# Nanobody design against a Fusobacterium thioesterase family protein

Target, a thioesterase family protein from Fusobacterium: MKDGLKEGMKLTHTKIVGSEETAAKIASGTLEVYGTPYLVAFMEKTSLDIVAPFLDENESTVGIAMNMKHLRANKVGDEISCESTLVKIEGRKLTFEVKAMYKDIVIGEGVHERFVIDVNKFLSKLN

Starting nanobody, numbered sequentially along the chain: QVQLVESGGGLVQPGGSLRLSCAASRSLSDFWLVGWYRQAPGKERESVASHLDNDKTFYADSVKGRFTISRDNAKNTVYLQMNSLKPEDTAVYYCTTALRRSTDLSWGQGTQVTVSS

Structure prediction before any mutation:
């Protein structure tokens, strides 16, 4: 890892809820609301993007835990945001606090953990 | 539960091109890694190309500059464009994915690529 990653670093992403991101796409129901797995992915993406500028070429991170609540429903077309804050660095283990918003309403929040990996080493061990 | 279905394999002459496709049974946003492995006769399986959720791509040295991994999130499909094919590219090609917060790979059934005159 390059120097400069520090506790307290934050990043906010925004996105429009897409038609391919609904609960109906992952369940037998007909509800056209933003699915929790997509919110989790958005929280993970926001978190990993804090770290990305500090990774060496052969490094990446992998999520190892997500403890979150999905507090409110959103429809296709809603503009949502996620703020991630790097709150702890323990060697290769990184802990983030994540909060997703719709307008001024918290729609999800939680704690996310990621681990820094050597990608080529990881890929060579998966057979 | 992840199901992966590969297509696009076949017989091609050296120097030719093929495009492999992999349809996933769930959104590609569920994966932190999508990729392709191959296994040639008598050899161990090897990573060919991978696309990670940080947008980095990784290629085996033997395919760099010739193969390109890409994805279509709307179709839940991963592609491998294979150009300038060589006989040593002959193998069964497997689509692979890893779900977020898992290091276990899911595997397709494989598609045969044969490069022969």

All structures and binding changes here are computed predictions, not measurements.

## Trial 1: L52I + N54M + L105Y

This combination is predicted to destabilize the complex severely. In the starting binder, CDR2 residues Leu52 and Asn54 respectively pack against target Val119 and hydrogen-bond to target Ser60, while Leu105 in CDR3 meets target Leu126. Methionine is poorly suited to that hydrogen bond, but the variant has no reliable docked structure to show which mutation matters.

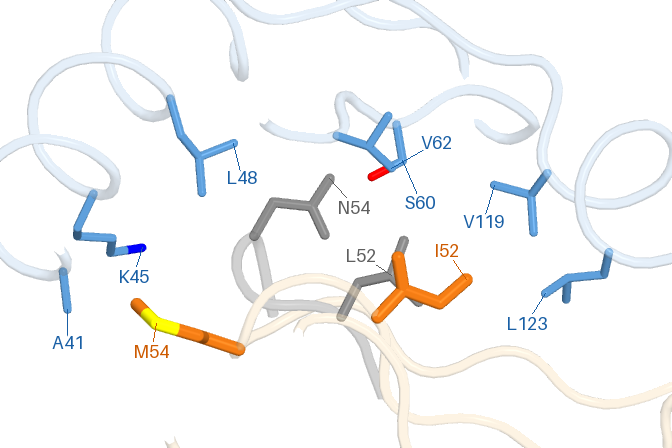
L52I and N54M near target Ser60 and Val119, with old side chains gray, new ones orange and target residues blue. Here and below, any dashes link polar atoms that lie close in one sampled model; the description keeps to bonds found in a majority of the models.

## Trial 2: S50D + K56L + T103S

Predicted binding is much weaker, and the binder's placement becomes uncertain. Its Lys56 hydrogen-bonds to the backbone of target Asp56, Glu57 and Glu59, which a leucine side chain cannot do. Binder Ser50 and Thr103 rest against target Leu123 and Phe122 respectively, so a charge and a lost methyl group may also disturb this hydrophobic patch.

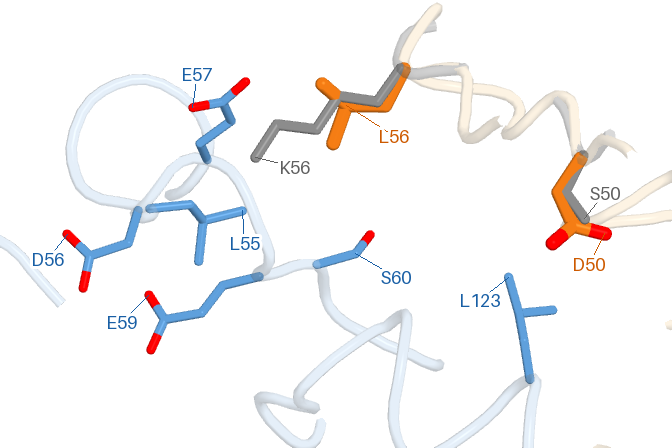
K56L and S50D, overlaid on the earlier pose, with target Asp56, Glu57, Glu59 and Leu123.

## Trial 3: N54D + D55G + L105F

The predicted effect is positive, making this the running best. Binder Asp54 keeps the hydrogen bond to target Ser60, while Gly55 gives up a salt bridge to target Lys45. Position 105 shifts from target Leu126 to Phe122, pairing two aromatic rings.

Nearby, binder Asp53 moves away from the like charge of target Glu44, but loses its salt bridge to Arg114 and most contact with Leu48. Aromatic packing and reduced repulsion may outweigh these losses.

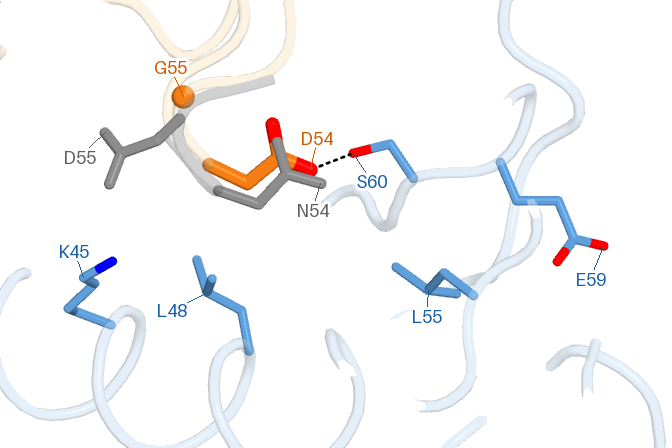
N54D and D55G beside target Lys45, Leu48 and Ser60.

## Trial 4: D53E + F58I + R101G

The variant is expected to be a far weaker binder, with no dependable binding geometry. Glycine removes binder Arg101's salt bridge to target Glu44, and isoleucine replaces the ring that binder Phe58 lays against target Asn58 and Val119. Either could matter more than lengthening binder Asp53, which only grazes target Leu48.

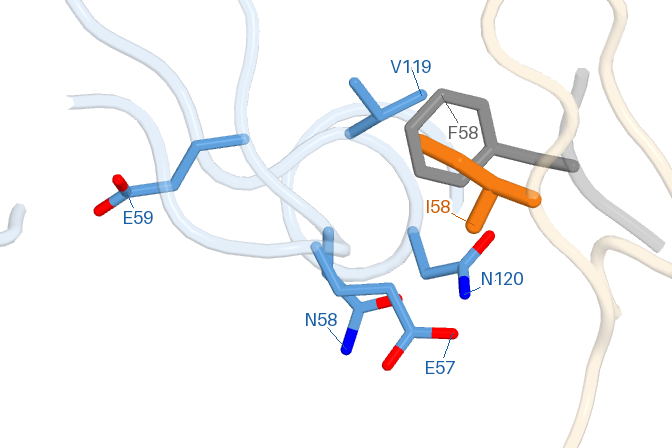
F58I with target Asn58 and Val119.

## Trial 5: S50R + R100K + T103D

The model predicts a large destabilization and cannot place the binder convincingly. Charges replace binder Ser50 and Thr103 next to target Leu123 and Phe122, where shedding water would probably be costly. Lysine retains the charge of binder Arg100, though perhaps not the geometry of its salt bridge to target Glu44.

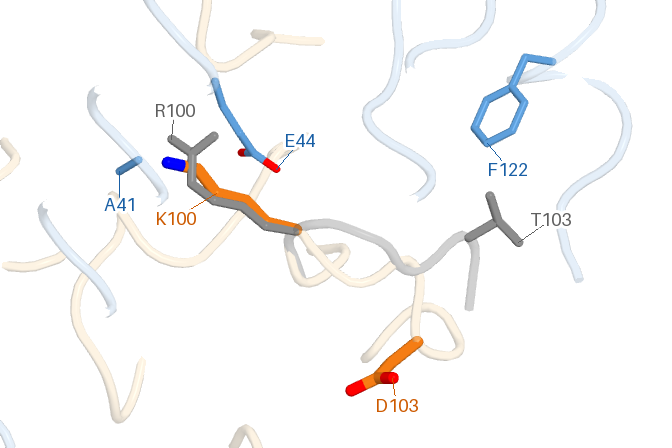
T103D and R100K, superimposed on the earlier pose, near target Glu44 and Phe122.

## Trial 6: L99A + R101F + D104E

These CDR3 mutations are predicted to stabilize the complex and join the running best. Binder Phe101 trades arginine's salt bridge to target Glu44 for packing against Val40, Glu44 and the strand from Gly63 to Met66. Binder Asp53 again approaches target Glu44.

Binder positions 99 and 104 make no lasting target contact before or after. The ring's fit against this largely nonpolar surface is therefore the likeliest explanation, although it is not tested alone.

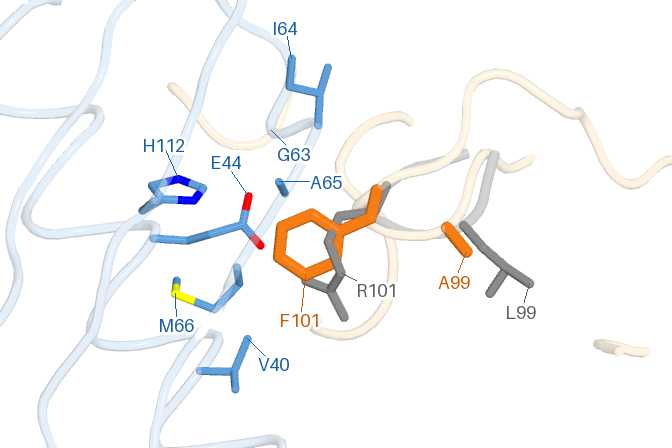
R101F and L99A with target Val40, Glu44 and Gly63 through Met66.

## Trial 7: R100I + F101L

Here the predicted effect is strongly negative. Binder Ile100 loses the salt bridge to target Glu44 and scarcely reaches it. Binder Leu101 still meets target Gly63, Ile64 and Ala65, but no longer Val40, Glu44 or Met66.

Binder Asp53's repulsion eases, and the binder's own framework Glu44 gains a hydrogen bond to target Asn127. Neither apparently makes up for the missing charge pair and reduced packing.

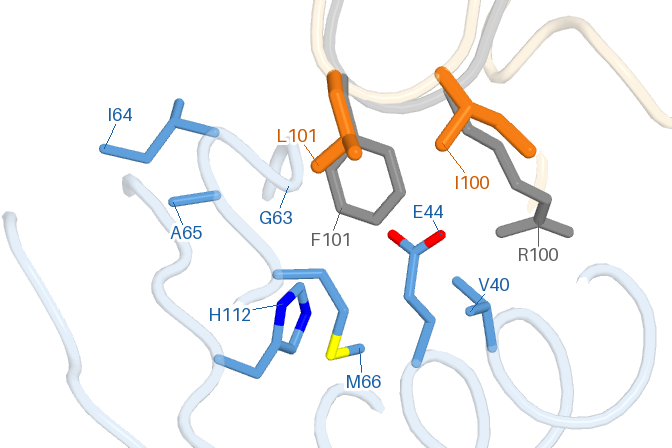
F101L and R100I near target Val40, Glu44, Ile64 and Met66.

## Trial 8: L52S + D54G + K56I

Predicted binding weakens sharply, leaving no well-defined complex. All three CDR2 mutations remove a useful group: the nonpolar side chain against target Val119, the carboxylate bonded to target Ser60, and the amine bonded to the backbone of target Asp56 and Glu59. Their separate costs are unknown.

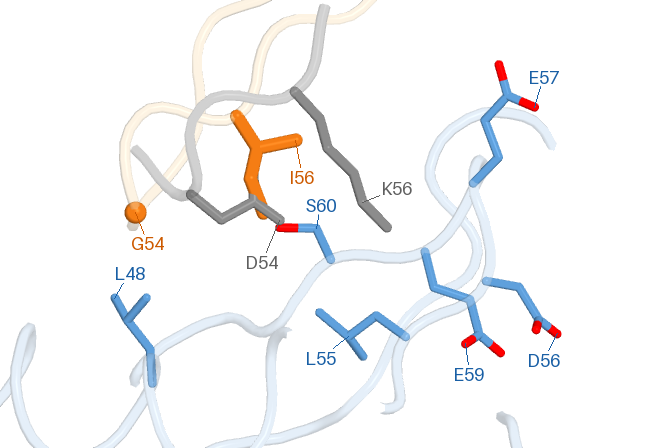
K56I and D54G beside target Asp56, Glu59 and Ser60.

## Trial 9: S29D + A98V

This pair is expected to give a stronger binder and is carried forward. In CDR1, Ser29 only brushes target Tyr38, and Asp29 has no persistent contact. In CDR3, the larger Val98 just reaches target Phe122, which binder Leu33 now also packs against. Tighter packing around that ring is plausible, but these small shifts do not fully explain the gain.

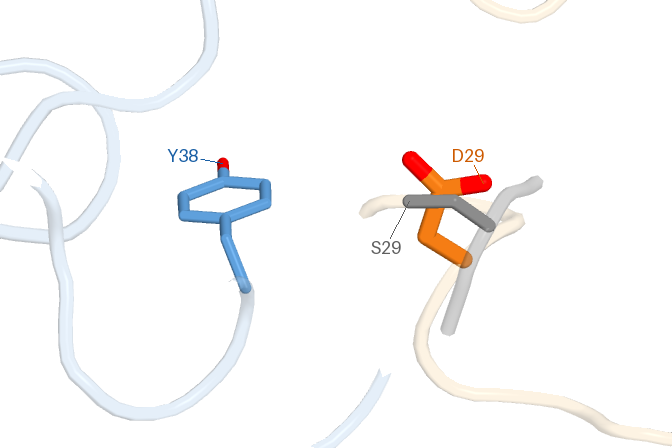
S29D with target Tyr38.

## Trial 10: W32F + F58Y + F105S

The complex is predicted to be greatly destabilized. Binder Phe32 keeps tryptophan's target partners, Val62, Ile117 and Phe122, with a smaller ring. Binder Tyr58 retains target Val119 and exchanges Asn58 for Leu123.

Binder Ser105 leaves target Phe122 and only skims Leu126 and Asn127. Binder Thr103 loses Phe122 too, while Val98 gains target Leu126. Thinner coverage of Phe122 is a reasonable explanation.

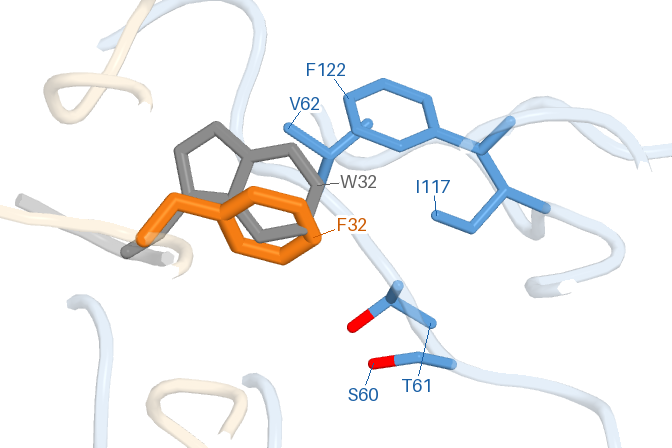
W32F against target Val62, Ile117 and Phe122.

## Trial 11: L52Y + R100Y + F105L

Much weaker binding is predicted, without a trustworthy pose. Binder Tyr100 cannot form arginine's salt bridge to target Glu44, and Leu105 removes an aromatic partner of target Phe122. Binder Tyr52 may also fit less well than leucine against target Val119.

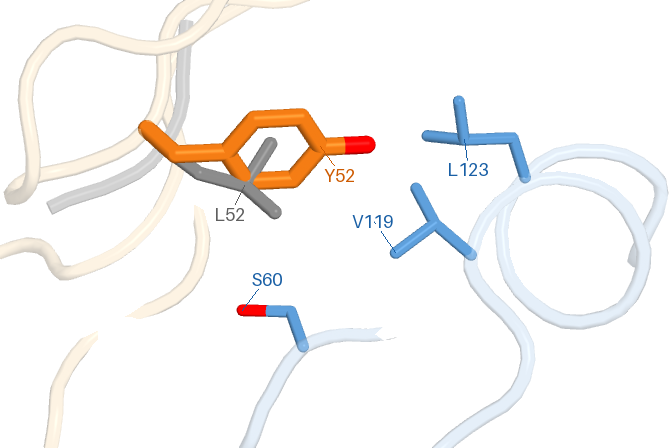
L52Y, placed on the earlier pose, near target Ser60, Val119 and Leu123.

## Trial 12: F58L + R100L + S102F

The predicted effect is large and negative, and the docking is unresolved. The binder again loses its charged partner for target Glu44, along with the ring against target Asn58 and Val119. Its Ser102 lies only lightly against target Val62 and Gly63, but that need not mean there is room for phenylalanine.

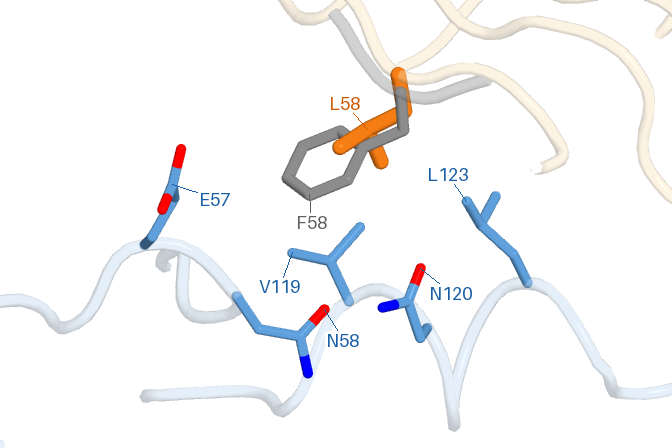
F58L, overlaid on the earlier pose, beside target Asn58 and Val119.

## Trial 13: L33I + S102K

Predicted binding is essentially unchanged, so the running best stays. Binder Ile33 packs against target Phe122 as leucine does, while Lys102 gives up serine's marginal contact with target Val62 and Gly63. Both substitutions appear tolerated, at least together.

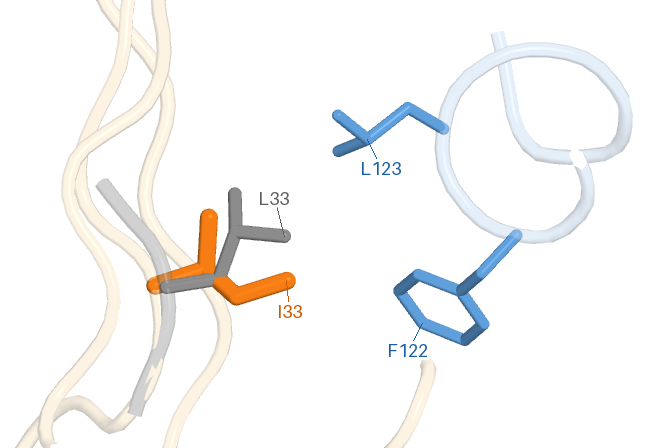
L33I with target Phe122 and Leu123.

## Trial 14: S50N + L52R

This is expected to be a much weaker binder, with an uncertain orientation on the target. Arginine puts a charge where binder Leu52 covers target Val119, and asparagine puts a larger polar group where binder Ser50 meets target Leu123. Both probably suit this nonpolar helix face poorly.

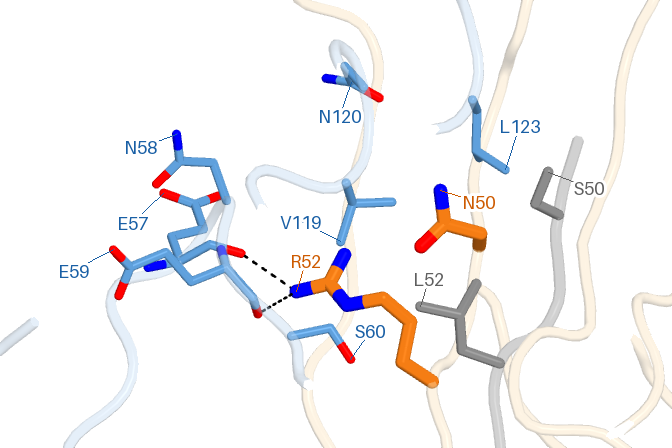
L52R and S50N near target Val119 and Leu123.

## Trial 15: F58T + V98W + R100H

These mutations are predicted to destabilize the complex heavily, and no credible pose emerges. Binder Thr58 offers target Asn58 and Val119 less surface, while the mostly neutral His100 is a poor substitute in the salt bridge to target Glu44. Binder Trp98 may crowd target Phe122.

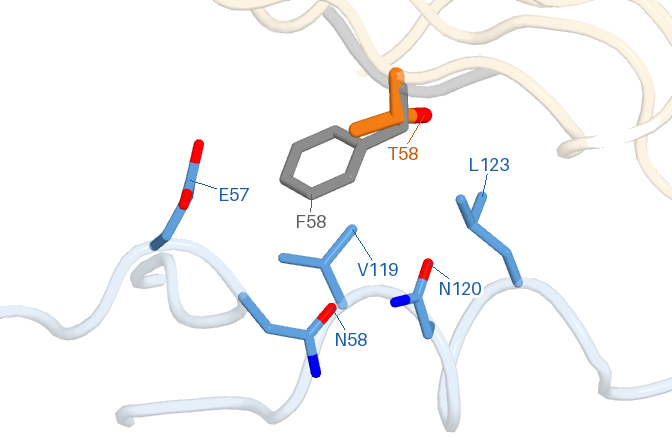
F58T, superimposed on the earlier pose, with target Asn58 and Val119.

## What the predictions favor

The best design comes from trial 9 and carries S29D + N54D + D55G + A98V + L99A + R101F + D104E + L105F. Its predicted binding is much stronger than the starting binder's, with a confidently modelled interface.

Final sequence: QVQLVESGGGLVQPGGSLRLSCAASRSLDDFWLVGWYRQAPGKERESVASHLDDGKTFYADSVKGRFTISRDNAKNTVYLQMNSLKPEDTAVYYCTTVARFSTEFSWGQGTQVTVSS

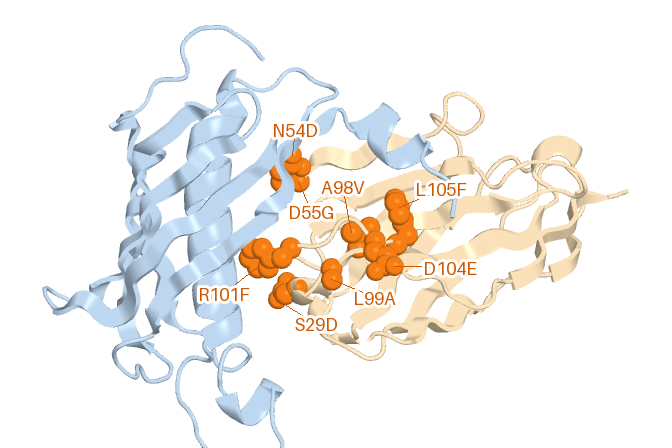
The final complex, with the target pale blue, the binder pale orange and mutated side chains as orange spheres.

The predictions favor covering two largely nonpolar target surfaces. Binder Trp32, Leu33, Thr103 and Phe105 surround target Phe122, while Leu52 and Phe58 cover neighboring Val119 and the small Ser50 meets Leu123. On the other surface, binder Phe101 spans target Val40, Gly63 through Met66 and His112, with a backbone hydrogen bond to Gly63. Aromatic rings appear preferable at binder positions 32, 58, 101 and 105.

The favored polar contacts pair binder Arg100 with target Glu44, binder Asp54 with target Ser60, and binder Lys56 with the backbone of target Asp56 and Glu59. Framework Tyr37 also hydrogen-bonds to the backbone of target Leu123.

The predictions argue against placing charges on the Val119, Phe122 and Leu123 patch or shrinking the interface rings. Every variant replacing binder Ser50, Leu52, Lys56, Phe58 or Arg100 is predicted to bind far more weakly, although mutations always come in groups, so no single residue is shown to be essential.